# Designing a Minibinder Against a Transposase Zinc Finger

The target is the zinc finger of a transposase of the IS204/IS1001/IS1096/IS1165 family, from Paracoccaceae; the sequence shown may be one domain of the protein.

Target sequence: MPYTKVILGPRYQVRLEDMAATDCVFARCLACDRTWRIATHRLHDRYPAYERLLDITREMKCPCGAVGEQFVWHVLRASISVR

Starting design, a 94-residue minibinder: ESYEEFLERQHEKMLRLYRRALRLARRMSDEELLEMYRELREIVKSGVEDIRFFVSDEEPTEEIIEDMKKTMAWALREEVRKLLRRRGIEVEDQ

Folding the sequences together gives this model.
Amino acid sequence: MPYTKVILGPRYQVRLEDMAATDCVFARCLACDRTWRIATHRLHDRYPAYERLLDITREMKCPCGAVGEQFVWHVLRASISVR
Amino acid sequence: ESYEEFLERQHEKMLRLYRRALRLARRMSDEELLEMYRELREIVKSGVEDIRFFVSDEEPTEEIIEDMKKTMAWALREEVRKLLRRRGIEVEDQ
Repeated sequence: MPYTKVILGPRYQVRLEDMAATDCVFARCLACDRTWRIATHRLHDRYPAYERLLDITREMKCPCGAVGEQFVWHVLRASISVR
Repeated sequence: ESYEEFLERQHEKMLRLYRRALRLARRMSDEELLEMYRELREIVKSGVEDIRFFVSDEEPTEEIIEDMKKTMAWALREEVRKLLRRRGIEVEDQ
């Protein structure tokens, strides 16, 4: 597969500087079941490179009123296919 | 096709296009590479807005695809900047 889907959490934390620019971030709200996407270039415009992605996601709010801890966050990472 | 499957399929398609463009960029002359950088900068500028929500039951739209294309253009611009720096050429951010 040309990509890997990884759930953000205590055992998987990355900083913006550690993400490939082509990585894609999205979330599912556990309260209302909405899915939304965060464009990576917008994160780089707003947050310093050392910022942990998990900390950034805690600041997000769903229109339904749910806070960042009520989301399941996914990162689509480009898979490296050697050859 | 679910919304997640749609996003994954579009991401894969755009990754293939991104990789092809980067291979081409590595072979460009300094002037061609500078022009590519300027074109990518303009594409990225048009998409500089606040973070948006995309609802899971929303049909795939050209807006979602265009925003994904802007992310890839941003990524490609950063790689092109690195190539230019290796050639001793410094370019303006944004």

Everything reported here, structures and outcomes alike, was computed; no binding was measured.

## Helix 3 beside Ala21 and Thr22

The first candidate carried A75T, a substitution in the binder's third helix. It was predicted to bind far worse than the starting design, which therefore remained the best design so far. Ala75 had rested against the target's Ala21 and Thr22. With threonine there, the model no longer settled on a reliable placement of the binder, so no new contacts can be read. Threonine is larger and more polar than alanine, and a likely reading is that this small site had little room for the extra bulk.

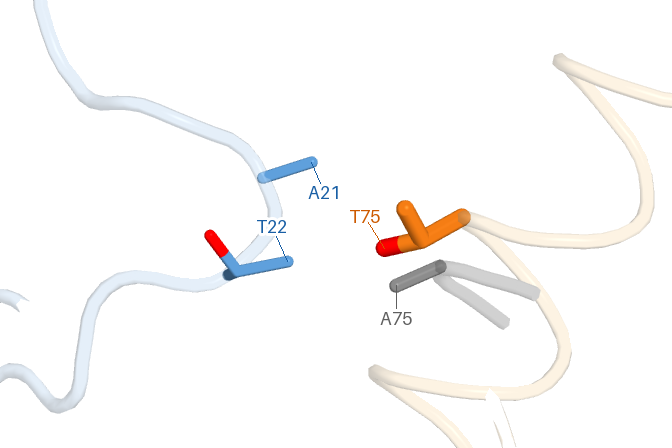
Close-up of A75T with the target's Ala21 and Thr22; the old side chain is gray, the new one orange and the target's residues blue. Only one of the repeated predictions is pictured each time, with dashes for its possible hydrogen bonds; only those that persist from model to model count as bonds in the text.

## The loop facing Trp36

The next candidate tested V55P, in the loop between the binder's helices. It came out ahead in the prediction and became the best design so far, so Pro55 was carried forward. Val55 had made only a slight contact with the target's Thr35, whereas Pro55 lay against the target's Trp36 and Pro63. Proline offers a compact nonpolar surface that suits an aromatic neighbor, which probably contributed. The rest of the interface shifted too: the binder's Glu4 moved from the target's Phe26 to its His74, and the binder's Met68 lost its contact with the target's Arg37.

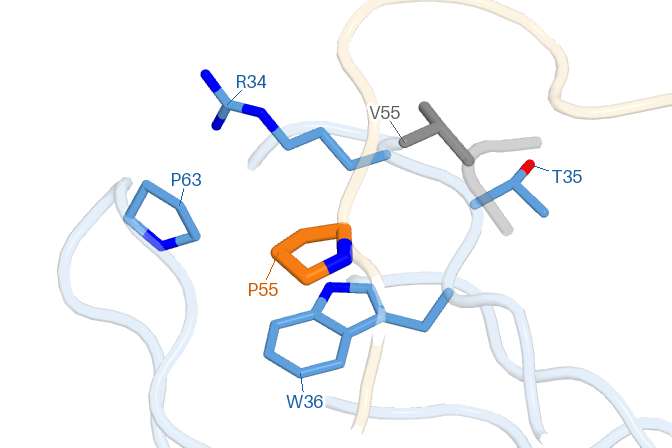
Close-up of V55P, with the old binder laid onto the new pose, showing the target's Arg34, Thr35, Trp36 and Pro63.

## Thr22 and Arg37, between helices 1 and 3

Y18S replaced a large aromatic residue in the binder's first helix with a small polar one. The candidate was predicted to be strongly deleterious, and the best design so far kept Tyr18. That tyrosine had covered the target's Thr22. Once it was serine, the predicted complex lost its definition, and no contact at the position could be trusted. Serine is too small to replace the tyrosine's surface, which may be why the change was so costly.

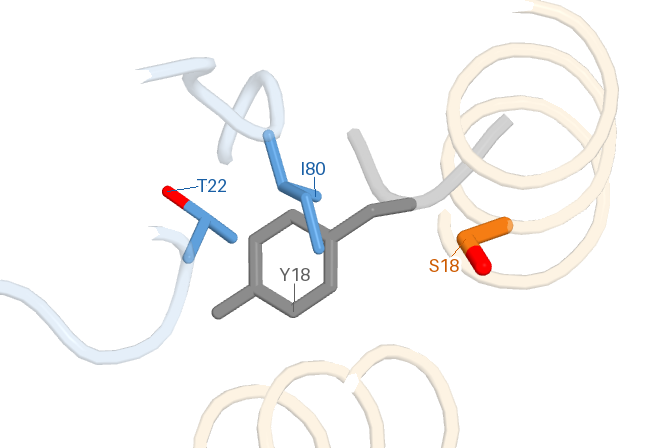
Close-up of Y18S with the target's Thr22 and Ile80.

Across the interface in helix 3, T71D exchanged a neutral side chain for an acidic one. This candidate outperformed the best design so far in silico and took its place, with Asp71 retained. Thr71 had touched the target's Thr22 and Cys24. Asp71 instead formed a salt bridge with the target's Arg37, hydrogen-bonded to Thr40 and His41, and lay against Ala39 and Thr40. The negative charge opposite an arginine plausibly accounts for much of the gain. Elsewhere, the binder's Tyr3 came to rest on the target's Thr35 and Trp36.

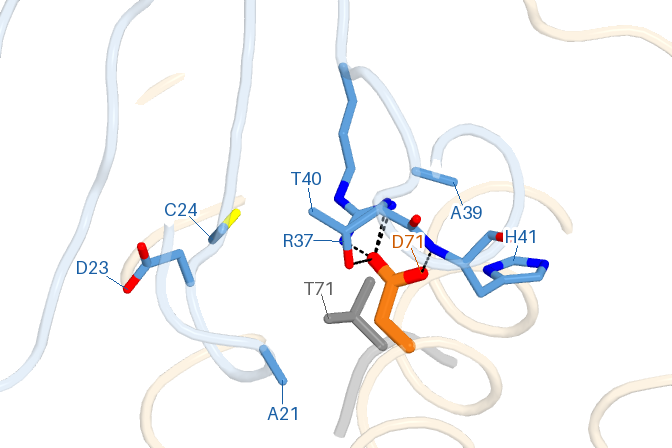
Close-up of T71D with the target's Ala21, Asp23, Cys24, Arg37, Ala39, Thr40 and His41.

H11W then enlarged a side chain on helix 1. The candidate was predicted to bind worse than the best design so far, and His11 stayed. The histidine had hydrogen-bonded to the target's Tyr3 and to the backbone of Thr22, while also touching Tyr3, Asp23 and Cys24. Tryptophan kept the bond to the Thr22 backbone and the contacts with Asp23 and Cys24, but lost Tyr3 altogether. Its greater size may have disturbed a site that histidine already fitted, since Asp71 also lost a hydrogen bond to the target's Thr40.

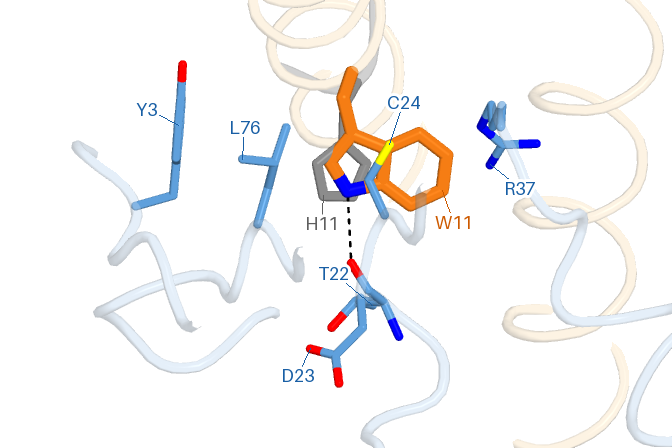
Close-up of H11W with the target's Tyr3, Thr22, Asp23, Cys24, Arg37 and Leu76.

## From the loop to the start of helix 1

F54S removed an aromatic ring from the loop, one residue before Pro55. It was predicted to be neutral, and the best design so far was left unchanged, still with Phe54. The phenylalanine had lain against the target's Met60 and Lys61; serine made only faint contact with Trp36 and Lys61. Losing that surface had no clear predicted cost, which suggests that the phenylalanine had been contributing little.

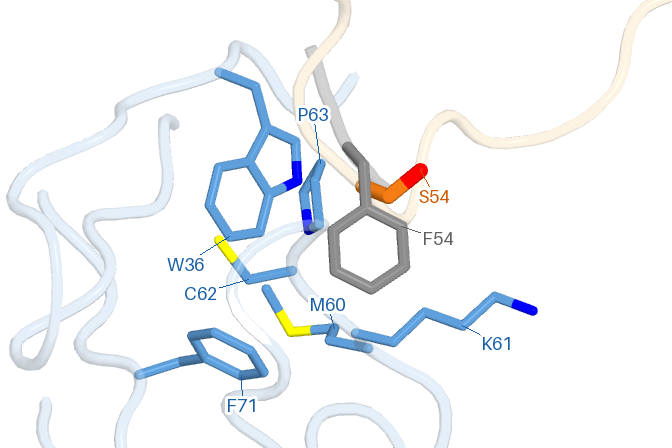
Close-up of F54S with the target's Trp36, Met60, Lys61, Cys62, Pro63 and Phe71.

The same loop substitution returned in Y3F + E12S + F54S, alongside two changes on helix 1. Together they were predicted to be beneficial, and the triple variant became the best design so far, carrying Phe3, Ser12 and Ser54 forward. Tyr3 had touched the target's Thr35 and Trp36 and hydrogen-bonded to the backbone of Arg37. Phe3 gave up that bond but spread its contacts over Phe26, Thr35, Trp36 and Arg37. At position 12, the binder's backbone hydrogen bond to the target's Tyr3 survived, though the side chain's packing there did not. Since F54S alone had made no clear difference, the gain probably involved one or both of the helix 1 changes, but they were not separated.

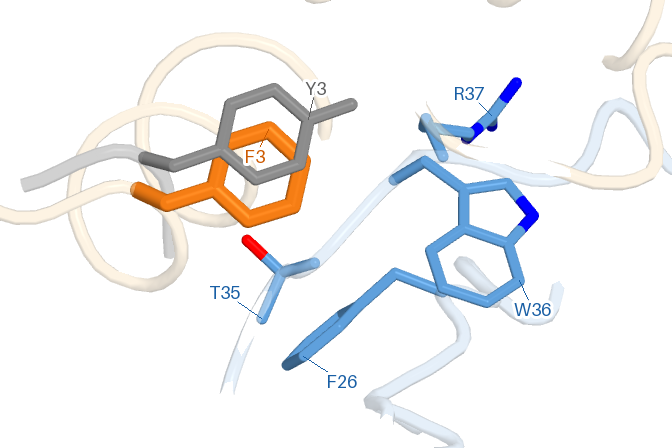
Close-up of Y3F, one of the three substitutions, with the target's Phe26, Thr35, Trp36 and Arg37.

Another triple candidate, E4S + E49D + E58L, trimmed three acidic residues in different ways. It underperformed the best design so far in silico, and none of its substitutions was kept. Glu4 had formed a salt bridge with the target's Lys5 and packed on Phe26 and Leu76; Ser4 touched only Phe26. Asp49 preserved the salt bridge to the target's Arg42 but not the backbone hydrogen bond to it. Position 58 had no steady contact with the target before or after. The loss of charge facing Lys5 is a plausible contributor, but the combined result cannot be assigned to one position.

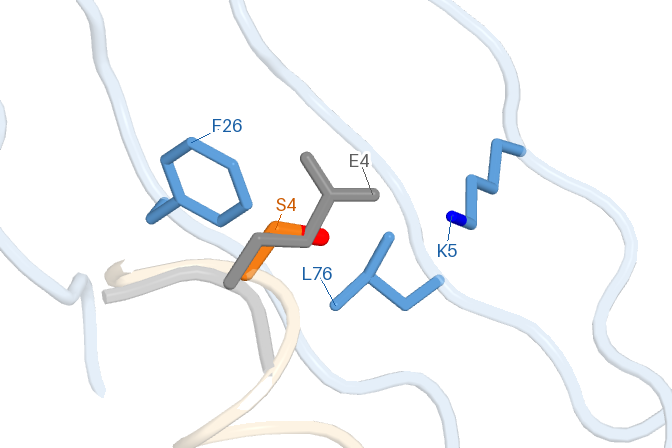
Close-up of E4S, one of the three substitutions, with the target's Lys5, Phe26 and Leu76.

## Along helix 1, from Thr22 to Tyr3 and Met1

Position 18 was revisited with Y18K, which put a positive charge where the aromatic ring had been. The candidate was predicted to bind worse, so Tyr18 remained in the best design so far. Lysine still touched the target's Thr22, so contact with that residue was not enough by itself. A flexible charged chain is a poor substitute for a broad aromatic one, which fits the result. More distant contacts also disappeared, including the salt bridge between the binder's Glu8 and the target's Lys5.

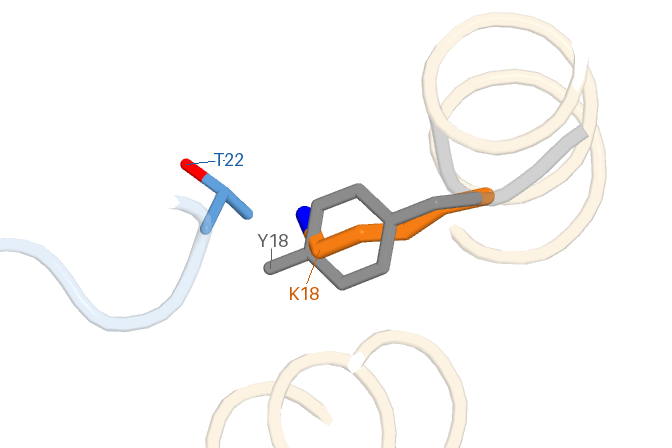
Close-up of Y18K with the target's Thr22.

E8R reversed the charge at position 8 on the same helix. It came out level with the best design so far in the prediction, and Glu8 was retained. Glu8 had packed on the target's Tyr3 and formed a salt bridge with Lys5; Arg8 kept the first contact and lost the second. Losing an attractive charge pair might be expected to hurt, and the listed contacts do not explain why no clear penalty appeared.

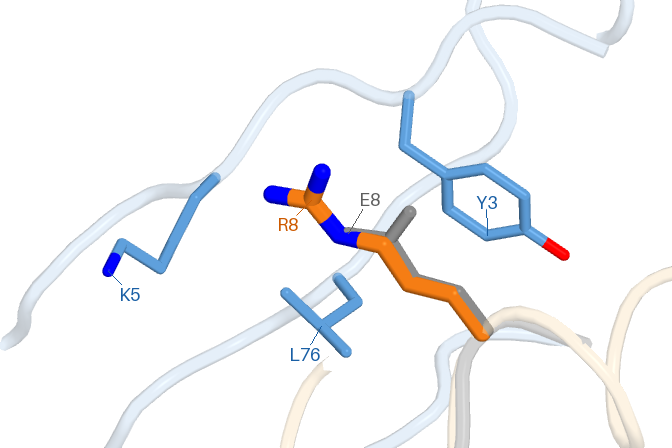
Close-up of E8R with the target's Tyr3, Lys5 and Leu76.

Y18R offered arginine as another long, basic replacement for Tyr18. Like the lysine variant, it fell behind the best design so far in the prediction, which was left as it was. Arg18 also kept its contact with the target's Thr22. The shared feature of the serine, lysine and arginine variants was the loss of the aromatic ring, suggesting that the ring itself mattered here. In this candidate the binder's His11 also lost its hydrogen bond to the target's Tyr3.

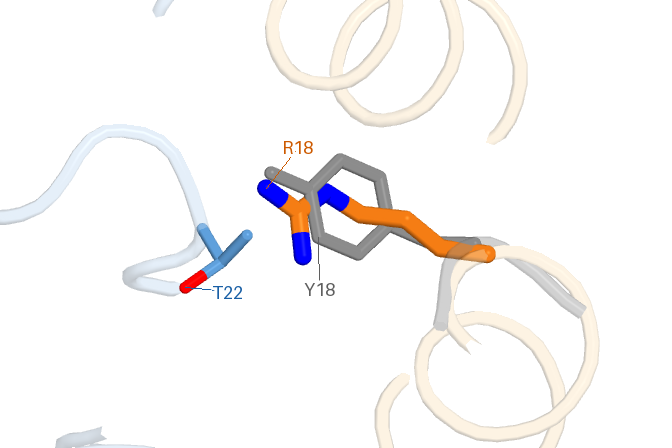
Close-up of Y18R with the target's Thr22.

F3S tested the opening of helix 1 by replacing its aromatic residue with serine. The candidate was predicted to be deleterious, and Phe3 stayed in the best design so far. Phe3 had packed on the target's Phe26, Thr35, Trp36 and Arg37, while Ser3 held no steady contact with the target. Serine is small and polar, so the loss of nonpolar surface probably explains much of the decline. Nearby, the binder's Glu4 and Leu7 lost contacts as well.

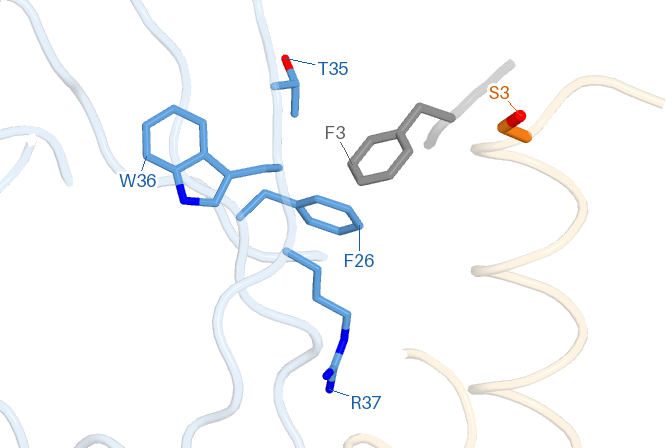
Close-up of F3S with the target's Phe26, Thr35, Trp36 and Arg37.

R16M replaced a charged side chain with a nonpolar one farther along the helix. It was predicted to be neutral, leaving the best design so far with Arg16. Both residues only grazed the target's Met1, so a small effect is unsurprising. New contacts from the binder's Ser12 to the target's Met1 and Tyr3 brought no clear predicted advantage.

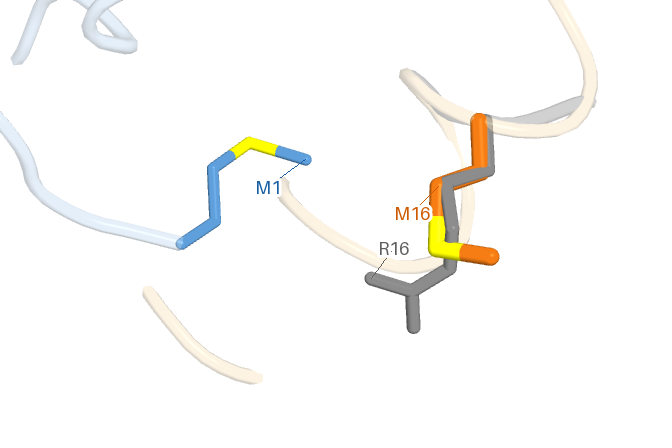
Close-up of R16M with the target's Met1.

## The loop beside Arg42 and Arg46

I51V shortened a nonpolar side chain in the loop. The candidate was predicted to bind better and became the best design so far, with Val51 carried forward. Isoleucine and valine touched the same target residues: Arg42, Leu43 and Arg46. The visible difference lay next door, where the binder's Asp50 gained a salt bridge with the target's Arg46, while Phe53 lost contact with Ile56. The slimmer valine may have allowed that adjustment, but its own contacts do not explain the gain.

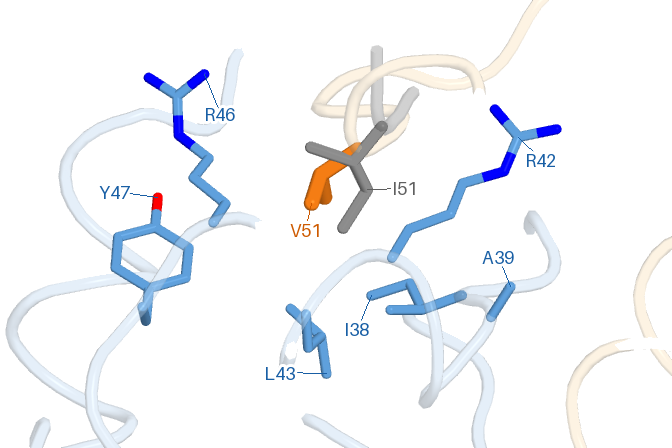
Close-up of I51V with the target's Ile38, Ala39, Arg42, Leu43, Arg46 and Tyr47.

## Lys5, and the loop near Met60

E4K reversed the charge at position 4 of the binder. It was predicted to bind worse than the best design so far, so Glu4 was kept. Lys4 still packed on the target's Phe26 and Leu76, but the salt bridge and contact with Lys5 were gone. Two positive charges near one another would be expected to repel, a reasonable explanation for the decline. The binder's Glu8 also lost its salt bridge with Lys5.

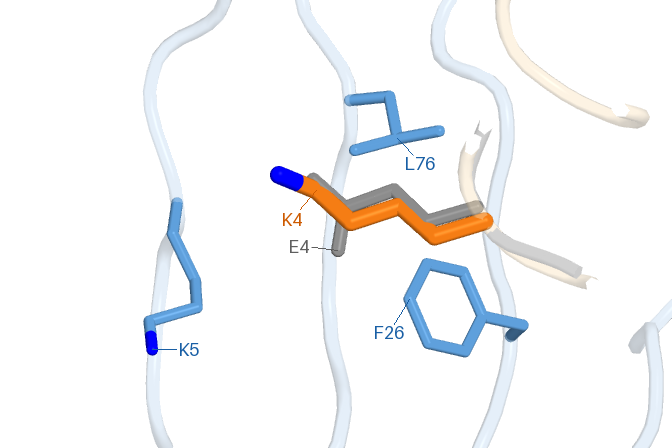
Close-up of E4K with the target's Lys5, Phe26 and Leu76.

R16K + F53Y + I64M combined changes on helix 1, in the loop and on helix 3. The candidate came out behind in the prediction, and the best design so far was not altered. Phe53 had packed on the target's Arg46, Tyr47, Glu59 and Met60, with a backbone-to-backbone hydrogen bond to Lys61; Tyr53 only skimmed Trp36. Lys16 lost the contact with the target's Met1, while Met64 kept the one with Arg37. The added polarity of tyrosine may have unsettled the loop, but the three substitutions were not tested apart.

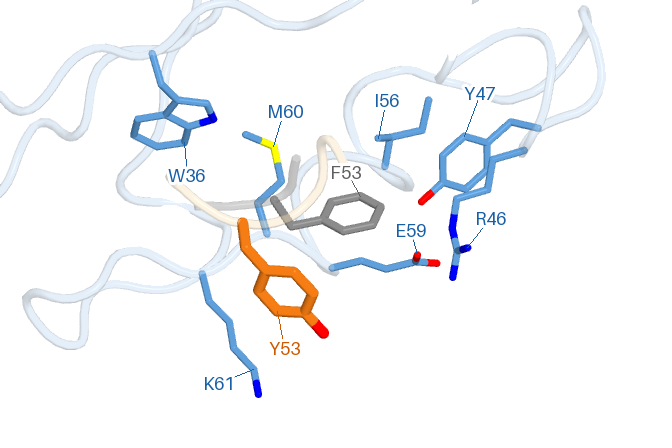
Close-up of F53Y, one of the three substitutions, with the target's Trp36, Arg46, Tyr47, Ile56, Glu59, Met60 and Lys61.

## The finished interface

That was the last candidate. The best design overall was the one that had gained I51V, containing Y3F + E12S + I51V + F54S + V55P + T71D relative to the start. It was predicted to bind far better than the starting design, and its modelled interface was well defined.

Final design: ESFEEFLERQHSKMLRLYRRALRLARRMSDEELLEMYRELREIVKSGVEDVRFSPSDEEPTEEIIEDMKKDMAWALREEVRKLLRRRGIEVEDQ

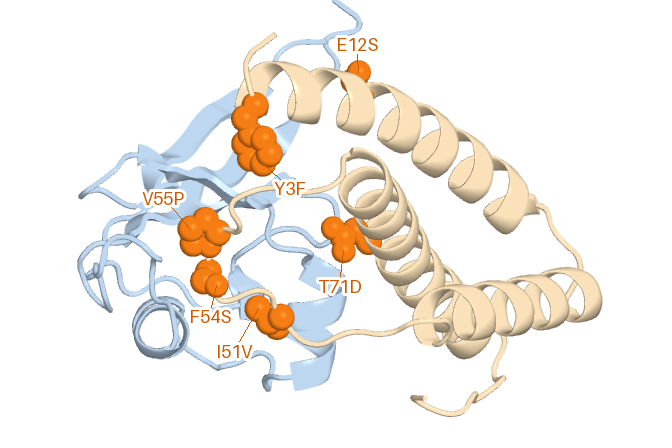
The whole final complex, with the target in pale blue, the binder in pale orange and the side chains that differ from the start shown as orange spheres.

## What this target wants from a binder

The predictions favor an aromatic residue at binder position 3, against the target's Phe26, Thr35, Trp36 and Arg37. Serine was unfavorable there; phenylalanine entered with a successful combination, so its advantage over tyrosine remains unproven. Position 18 favors tyrosine beside Thr22: serine, lysine and arginine all fared worse, serine by far the most. Histidine is preferred to tryptophan at position 11, and alanine to threonine at position 75, where added bulk seems risky.

Charge should complement the target's basic residues. Asp71 facing Arg37 was favored over threonine, and Glu4 facing Lys5 over lysine. Serine at position 4 appeared only in an unfavorable combination, so its own effect is uncertain. Yet not every salt bridge is decisive: arginine at position 8 was predicted to be neutral despite losing one to Lys5.

In the loop, the predictions favor proline at 55 against Trp36 and Pro63, and valine over isoleucine at 51, although the contacts leave that second preference largely unexplained. Phe53 makes broad contacts and is a sensible residue to keep, but its replacement was tested only in company. Positions 16 and 54 look more forgiving, since methionine at the first and serine at the second each made no clear difference alone.

The main things to avoid are losing the aromatic surface at positions 3 and 18, placing positive charge at position 4 near Lys5, and crowding the small site at position 75.